# Side-chain requirements of a minibinder against a Bradyrhizobium DUF1508 protein

The starting design is a helical minibinder of 77 residues, set against a surface made mostly of loops on a DUF1508 domain-containing protein from Bradyrhizobium.

Starting design: NPPPTARSLLRQLREARRRYPEILREPGFRAAYNDTLRRVERFAAKNGPDATGSPEIRELDYDFEGLVDGLERRAAQ

Target: MPEIEVYTGRYEREHGHPPAGRRFWHFSLVSETGALLYEVKLNEQMIYPAALERARATAEQRKAARIIVEP

Folding the sequences together gives this model.
């Protein structure tokens, strides 16, 4: 299975640091061509690694090529 | 912007509570608020209210930022 790419550039540009802290994370799951396939918006605050793991599981299920970490 | 201290984070947490009282009654936001507050208070007890520059206080600052961003997003709904 191809590796799902994680793109943090928008988050880092907005916040001035890599994804960190406990947040109500928002991820956009996109196809290889950049089409939005699904959004993961958490309704609880959690650390980034845990939130990303949820996003990866959903991205695998939705066959997304990239996870975009929204600001 | 000056580096975060426990004193400044506590002041900002009080202001957030005053600004979003109804949203902070929701269980998820209440839990996030109380957890951050407890940890900032513990940091202040351990290191003093004006200590700054450590990874621990920086992490608390990020947690507060995440809480406020969540509150603002919820308030816009």

Every structure and binding outcome described here is computed, and none has been measured.

Two binder helices form the interface. On helix 3, Phe29 and Ala32 lie against the target's Phe24, while Arg39 sits near the like charge of the target's Arg22. On helix 4, Tyr62 rests on the target's His17 and Ala20, and Asp63 hydrogen-bonds to the backbone of its Arg22. Further along that helix, Glu65 and Asp69 form salt bridges with the target's Arg23, and Arg73 hydrogen-bonds to the target backbone at Phe24 and Pro71.

Each step alters the best design so far, called the incumbent, and is judged against it.

## 1. A32G

Ala32 of helix 3, whose contacts are the target's Phe24 and Gln45, becomes glycine. Predicted binding is greatly improved, and the variant becomes the incumbent. Gly32 only grazes Gln45. Since the gain comes with less contact at this position, the methyl group may have been an obstruction, keeping the helix from settling against the target.

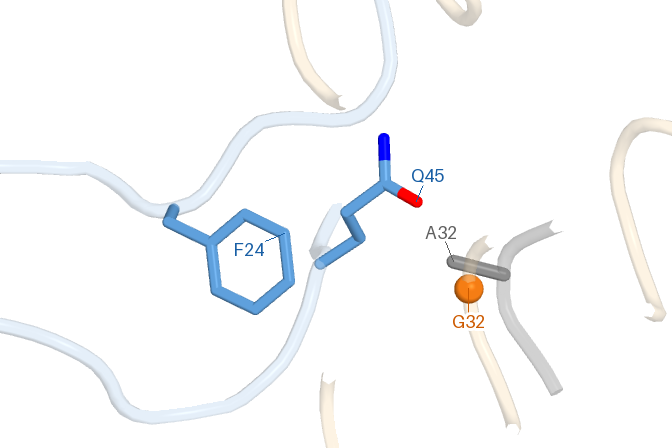
A32G beside the target's Phe24 and Gln45, with the old residue in gray, the new one in orange and target residues in blue. The close-ups each come from a single predicted structure, whose polar contacts are dashed; the text follows the consensus of the predictions, so the two can differ.

## 2. Y62L and Q77E

Leucine replaces Tyr62, which rests on the target's His17 and Ala20, and glutamate replaces the binder's terminal Gln77, which has no lasting target contact. The pair scores far below the incumbent and is dropped. The model finds no reliable placement for the binder. Loss of the aromatic ring is the more obvious suspect, but this step cannot separate the two changes.

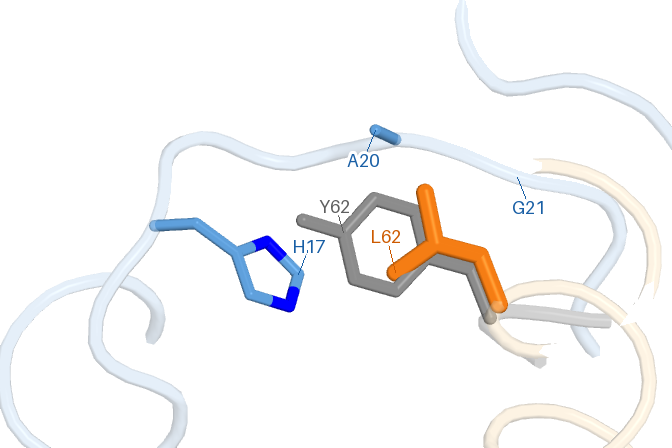
Y62L with the target's His17, Ala20 and Gly21.

## 3. Y62L

The same helix 4 change is now made alone, removing the ring that meets the target's His17 and Ala20. The calculation strongly disfavors it, and tyrosine stays. Again no dependable complex emerges, so Y62L is enough to do the damage in this background. A shorter, branched side chain may cover the target's loop less well than a flat ring does.

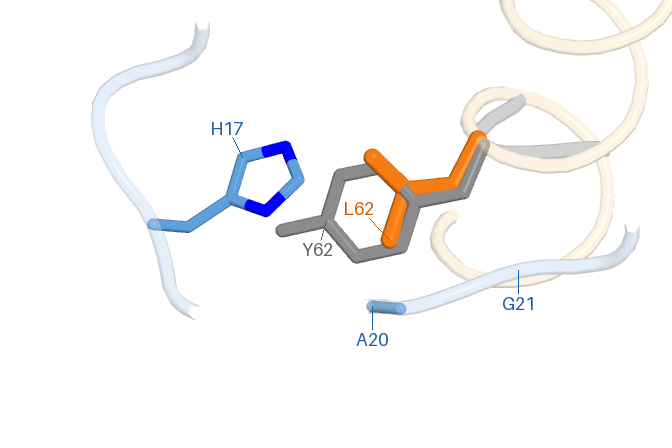
Y62L laid onto the earlier design's pose, near the target's His17, Ala20 and Gly21.

## 4. G32N

The binder's Gly32, in faint contact with the target's Gln45, becomes asparagine. The variant underperforms by a wide margin in silico, so glycine is kept.

Asn32 does hydrogen-bond to Gln45, but the contacts of helix 4 shift. The backbone bond to Gln45 passes from the binder's Asp63 to Gly66, and Asp63 stops packing against the target's Arg22. The binder's Glu65 trades a hydrogen bond to the target's His15 for contact with His17. A side chain at position 32 seems to gain its own interaction at the expense of the wider fit.

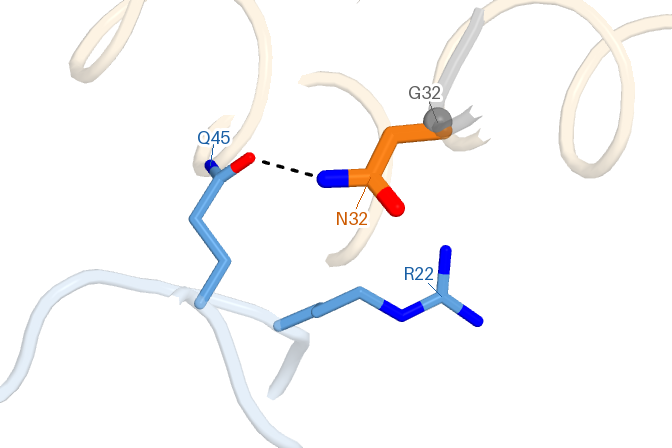
G32N with the target's Arg22 and Gln45, the old binder laid onto the new pose.

## 5. E15R and Y62L

Glu15 of helix 1, which has no regular partner on the target, becomes arginine, while leucine again replaces the Tyr62 that meets the target's His17 and Ala20. By the model, this design is much less likely to bind, and it is discarded. Its position on the target is uncertain. Y62L alone behaves similarly, so the step shows only that E15R does not rescue it.

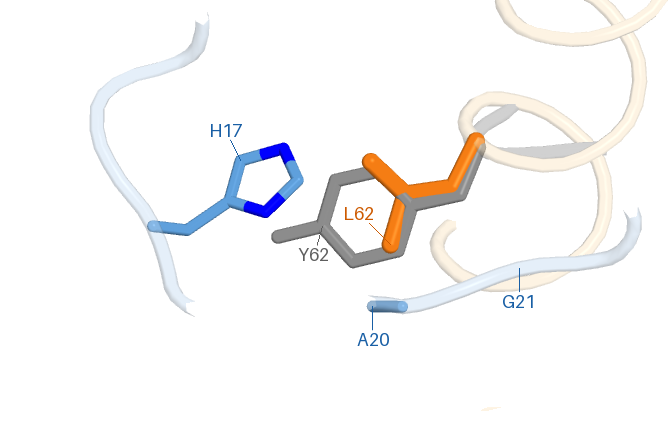
Y62L superimposed on the earlier design's pose, with the target's His17, Ala20 and Gly21.

## 6. D61E

Asp61 lies on helix 4 and makes no persistent contact with the target. Glutamate keeps its charge and adds a methylene group. The variant scores above the incumbent and takes its place.

Glu61 has no steady partner either, and the binder's Glu65 loses both its hydrogen bond to the target's His15 and its salt bridge with Arg23. The contacts therefore do not explain the gain. One possibility is that glutamate, a better helix former than aspartate, steadies the segment carrying Tyr62 and Asp63.

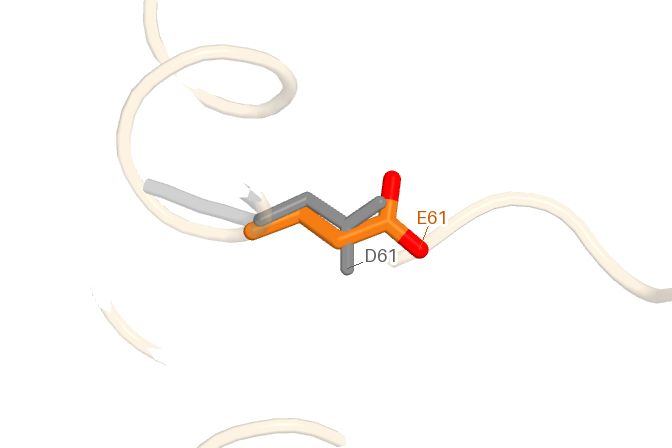
D61E, with no target residue close enough to be drawn.

## 7. P27R

Arginine replaces Pro27, a helix 3 residue without a stable target contact. Predicted binding is sharply reduced, and proline is retained. The model cannot dock the variant with confidence. No lost contact accounts for this, but proline restricts the backbone and may help set the course of the helix just ahead of Phe29.

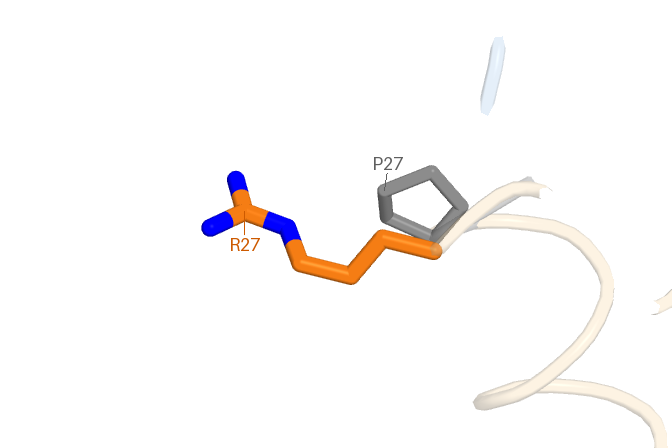
P27R laid onto the earlier design's pose, with no target residue near enough to show.

## 8. P27R and E41R

P27R is combined with a charge reversal at the binder's Glu41, further along helix 3. Neither original residue consistently touches the target. The combination is heavily disfavored by the calculation, and the incumbent stands. No trustworthy pose results, as with P27R alone, which leaves the separate effect of E41R unknown.

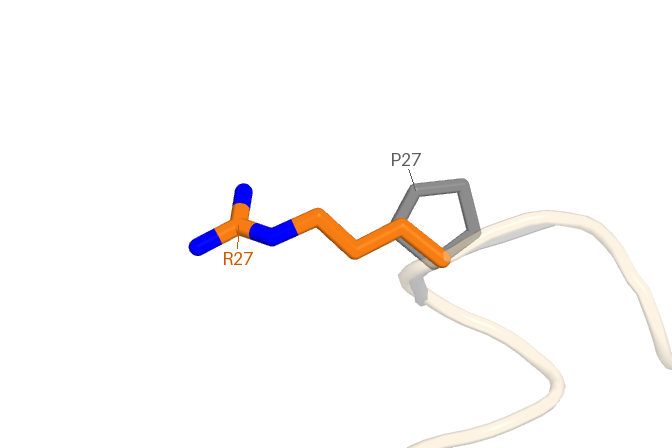
P27R from the double variant, laid onto the earlier design's pose, with no target residue in drawing range.

## 9. D63E

The binder's Asp63 lies against the target's Arg22, hydrogen-bonds to that residue's backbone, and bonds through its own backbone to the target's Gln45. Here it is lengthened to glutamate. The variant scores far below the incumbent and is set aside, with no well-defined binding mode. Because the charge is preserved, geometry is the likely issue: a bond to the target's main chain leaves little room for extra reach.

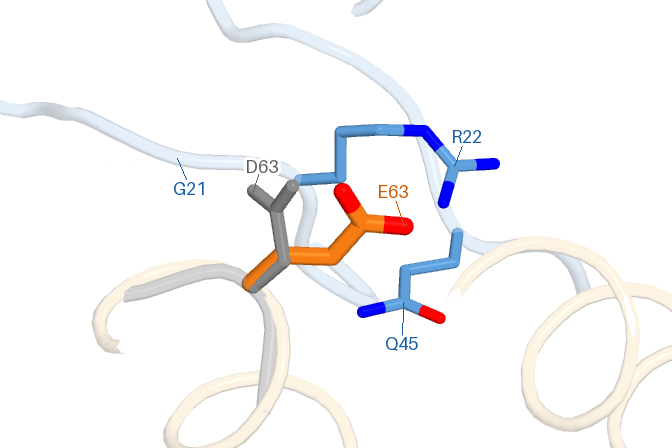
D63E laid onto the earlier design's pose, beside the target's Gly21, Arg22 and Gln45.

## 10. L67E

Leu67 of helix 4, which brushes the target's Arg22, Phe24 and Gln45, becomes glutamate. The model finds binding far less likely, so leucine remains. The variant takes up no clear position on the target. Although its contacts are light, leucine may fill a sheltered space where a carboxylate would lose water without adequate compensation, even with an arginine nearby.

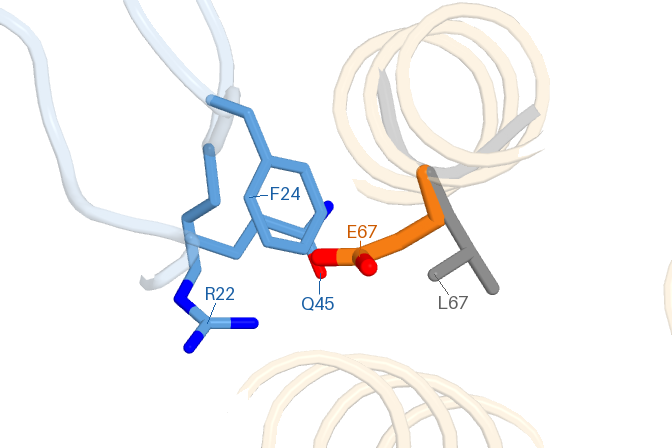
L67E laid onto the earlier design's pose, among the target's Arg22, Phe24 and Gln45.

## 11. Y62L

The binder's Tyr62, still resting on the target's His17 and Ala20, is changed to leucine in the present incumbent. Predicted binding is essentially unchanged, and the incumbent keeps its tyrosine.

Leu62 makes glancing contact with the target's His17, Ala20, Gly21 and Arg22. The only sequence difference from step 3 is Glu61, so the cost of losing the ring depends on the background. A steadier helix 4 might tolerate lighter packing here, although the contacts do not establish this.

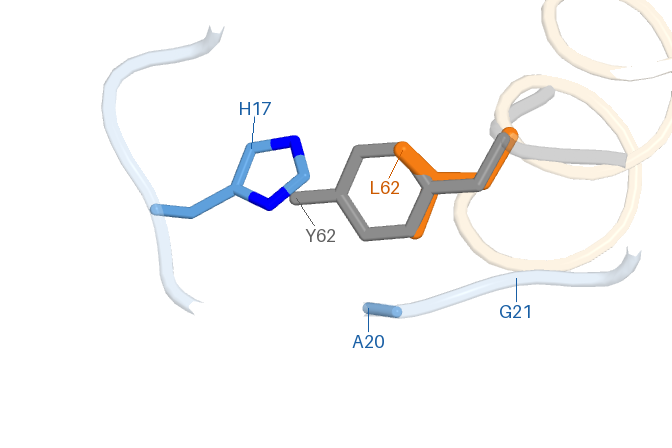
Y62L next to the target's His17, Ala20 and Gly21.

## 12. D63N

Asparagine replaces the binder's Asp63, keeping roughly the shape that meets the target's Arg22 and Gln45 but removing the charge. The variant underperforms severely in silico and is not kept. No convincing complex is predicted. Taken with D63E, this suggests that the site needs both short reach and a carboxylate, which accepts hydrogen bonds well and suits the positive surroundings of Arg22.

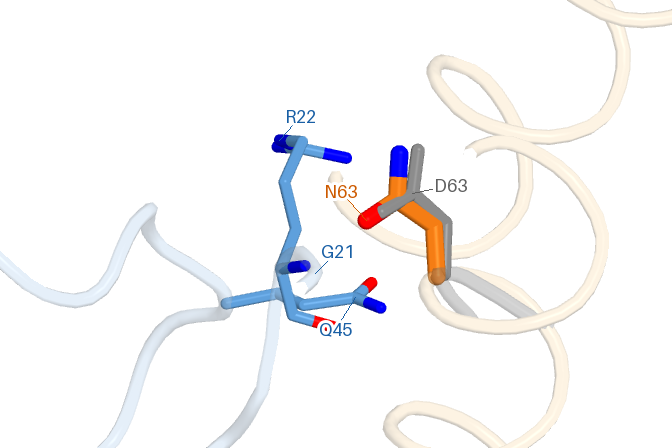
D63N overlaid on the earlier design's pose, with the target's Gly21, Arg22 and Gln45.

## 13. F29L

Phe29 of helix 3, which lies against the target's Phe24, becomes leucine. Predicted binding falls steeply, and phenylalanine stays. The binder can no longer be placed reliably. Leucine is also hydrophobic, so the loss points to a need for the broad surface of a ring against the target's own aromatic side chain.

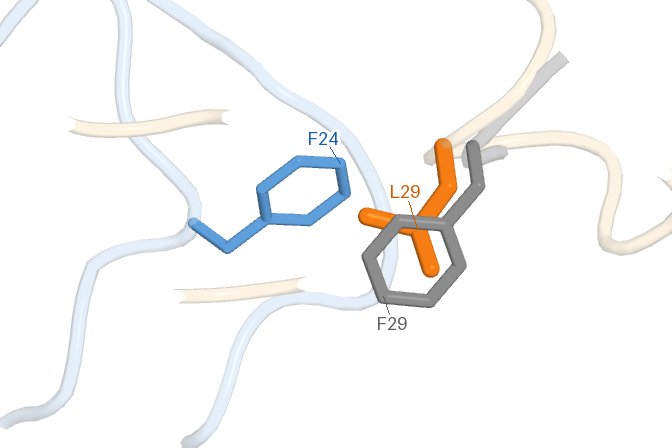
F29L laid onto the earlier design's pose, beside the target's Phe24.

## 14. G32A

The binder's Gly32, just within reach of the target's Gln45, reverts to alanine. The calculation strongly disfavors the reversion, and glycine is carried on.

Ala32 presses against Gln45, and the binder's Glu65 and Arg73 gain hydrogen bonds to the target's His17 and Phe24 backbone, respectively. The binder's Asp63, however, loses its backbone bond to Gln45, as it does with Asn32. That bond coexists with alanine in the starting design, so its loss is unlikely to be the whole explanation. Crowding at position 32 is the inference that best fits both alanine and asparagine.

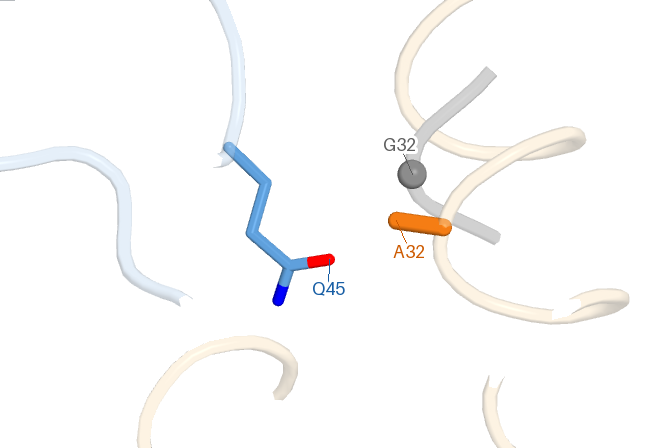
G32A with the target's Gln45.

## 15. L67Q

Glutamine, polar but neutral, replaces the binder's Leu67 where it lightly meets the target's Arg22, Phe24 and Gln45. The design scores far below the incumbent and is rejected. Its docking is unresolved. Since glutamine and glutamate both fare badly, negative charge is probably not the main problem, and the position appears to need a nonpolar side chain, whether for the interface or for the binder's own packing.

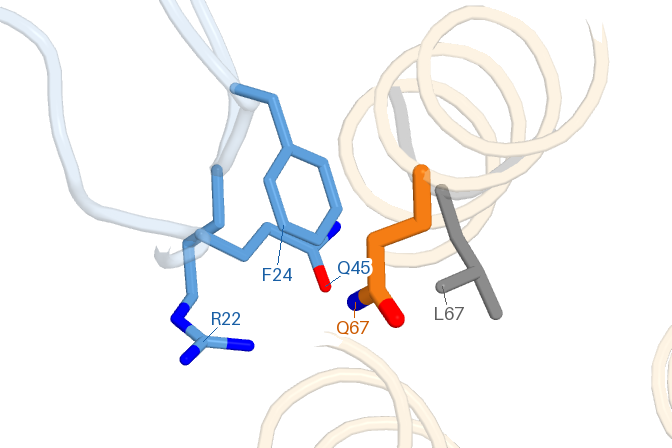
L67Q overlaid on the earlier design's pose, with the target's Arg22, Phe24 and Gln45.

## 16. E65K

Glu65 of helix 4, by now only marginally in contact with the target's Arg23, becomes lysine. By the model, binding is much less likely, and glutamate is retained.

Lys65 also just reaches Arg23. The binder's Tyr62 gains hydrogen bonds to the target's His17 and Ala20 backbone, along with packing against Gly21, but these do not offset the change. Placing a positive charge beside an arginine-bearing loop plausibly turns attraction into repulsion, which can matter even without a direct salt bridge.

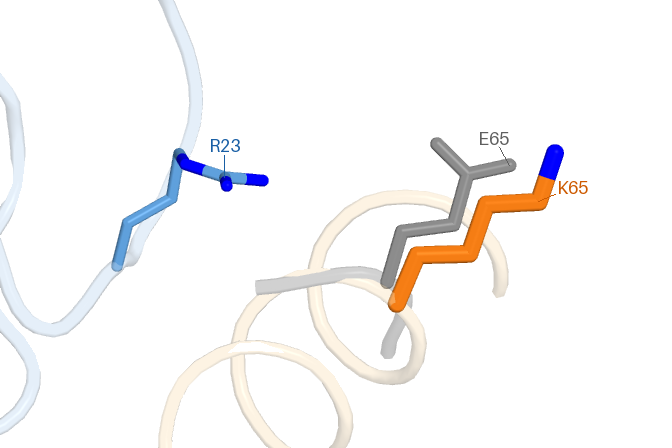
E65K with the target's Arg23.

## 17. G28E

Gly28 of helix 3, which skims the target's Phe24 and Asn43, becomes glutamate. The variant underperforms in silico, though less severely than the earlier losses, and is not adopted. Glu28 lies against the target's Asn43 and Glu44, and the binder's Leu67 closes on the target's Gln45. The added packing may be outweighed by bringing two acidic side chains together.

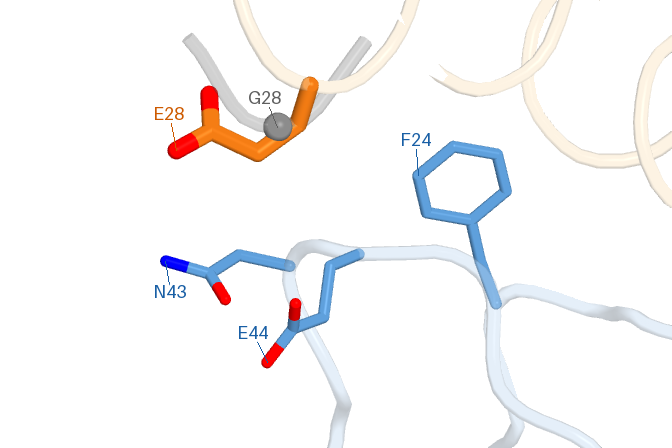
G28E with the target's Phe24, Asn43 and Glu44.

## 18. E15R and Q77E

The binder's Glu15 becomes arginine and its Gln77 becomes glutamate. Neither has a sustained target contact beforehand. Predicted binding is improved, and both changes pass into the new incumbent.

Arg15 still has no steady partner, whereas Glu77 just reaches the target's Lys41, suggesting a weak attraction. The binder's Arg73 gains a hydrogen bond to the backbone of the target's Phe24 and is no longer close to the like charge of Arg23. Better charge matching is a reasonable reading, but neither change is tested alone, so neither can take the credit.

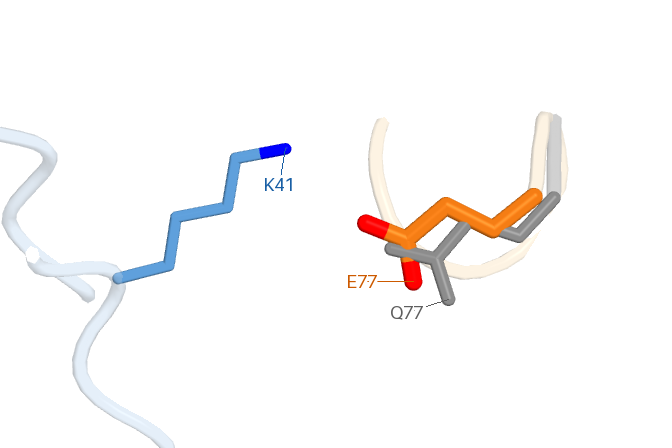
Q77E with the target's Lys41.

## 19. F29I

Isoleucine replaces the binder's Phe29 at its contact with the target's Phe24. The variant scores far below the incumbent, which is kept. Ile29 still lies against Phe24. The binder's Glu65 gains a hydrogen bond to the target's His17 and a salt bridge with Arg23, while the binder's Arg73 comes close to that same arginine again. With leucine also disfavored, an aliphatic contact appears to be a poor substitute for the pairing of two rings.

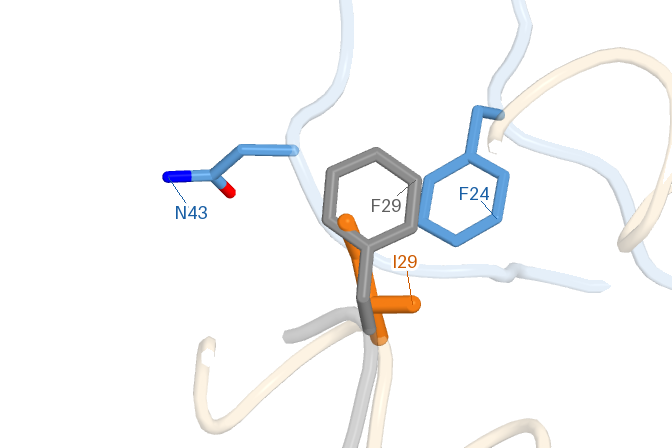
F29I with the target's Phe24 and Asn43.

## The best design and what the target favors

The best design is that of step 18. It carries E15R, A32G, D61E and Q77E, far outperforms the starting design in silico, and has a confidently predicted interface.

Final design: NPPPTARSLLRQLRRARRRYPEILREPGFRAGYNDTLRRVERFAAKNGPDATGSPEIRELEYDFEGLVDGLERRAAE

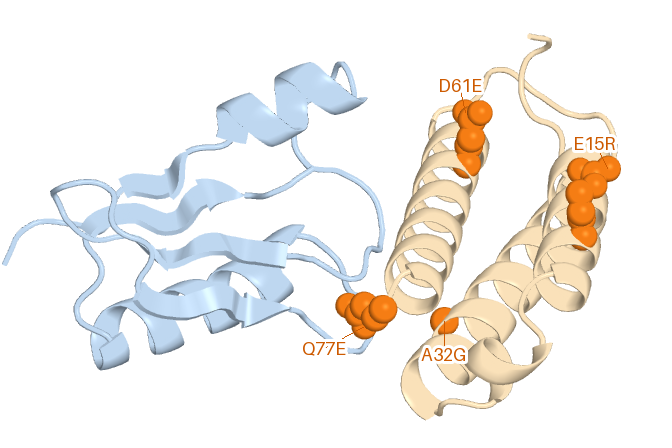
The whole final complex, with the target in pale blue, the binder in pale orange and side chains that differ from the start as orange spheres.

The predictions favor a binder built around the target's Arg22, Arg23 and Phe24. At binder position 29 they prefer phenylalanine against Phe24, and at 63 they prefer aspartate against the Arg22 backbone, where neither glutamate nor asparagine serves. Nonpolar leucine is favored at 67 despite its light contacts. Tyrosine is the safer choice at 62, over the target's His17 and Ala20, since leucine is tolerated only with Glu61 present. The binder's Asp69 pairs with Arg23, Arg73 bonds to the Phe24 backbone, and Arg39 lies against Arg22 despite their shared charge, but none of these three is varied.

Around this core, the calculations favor glycine at binder position 32, the source of the largest gain, together with proline at 27, glutamate at 61, and Arg15 and Glu77 as a pair. They disfavor added bulk at 32, aliphatic replacements at 29, polar residues at 67, glutamate at 28 and lysine at 65. Several disfavored variants gain hydrogen bonds or packing, so predicted binding to this target seems to depend more on an uncrowded fit and compatible charge than on additional contacts.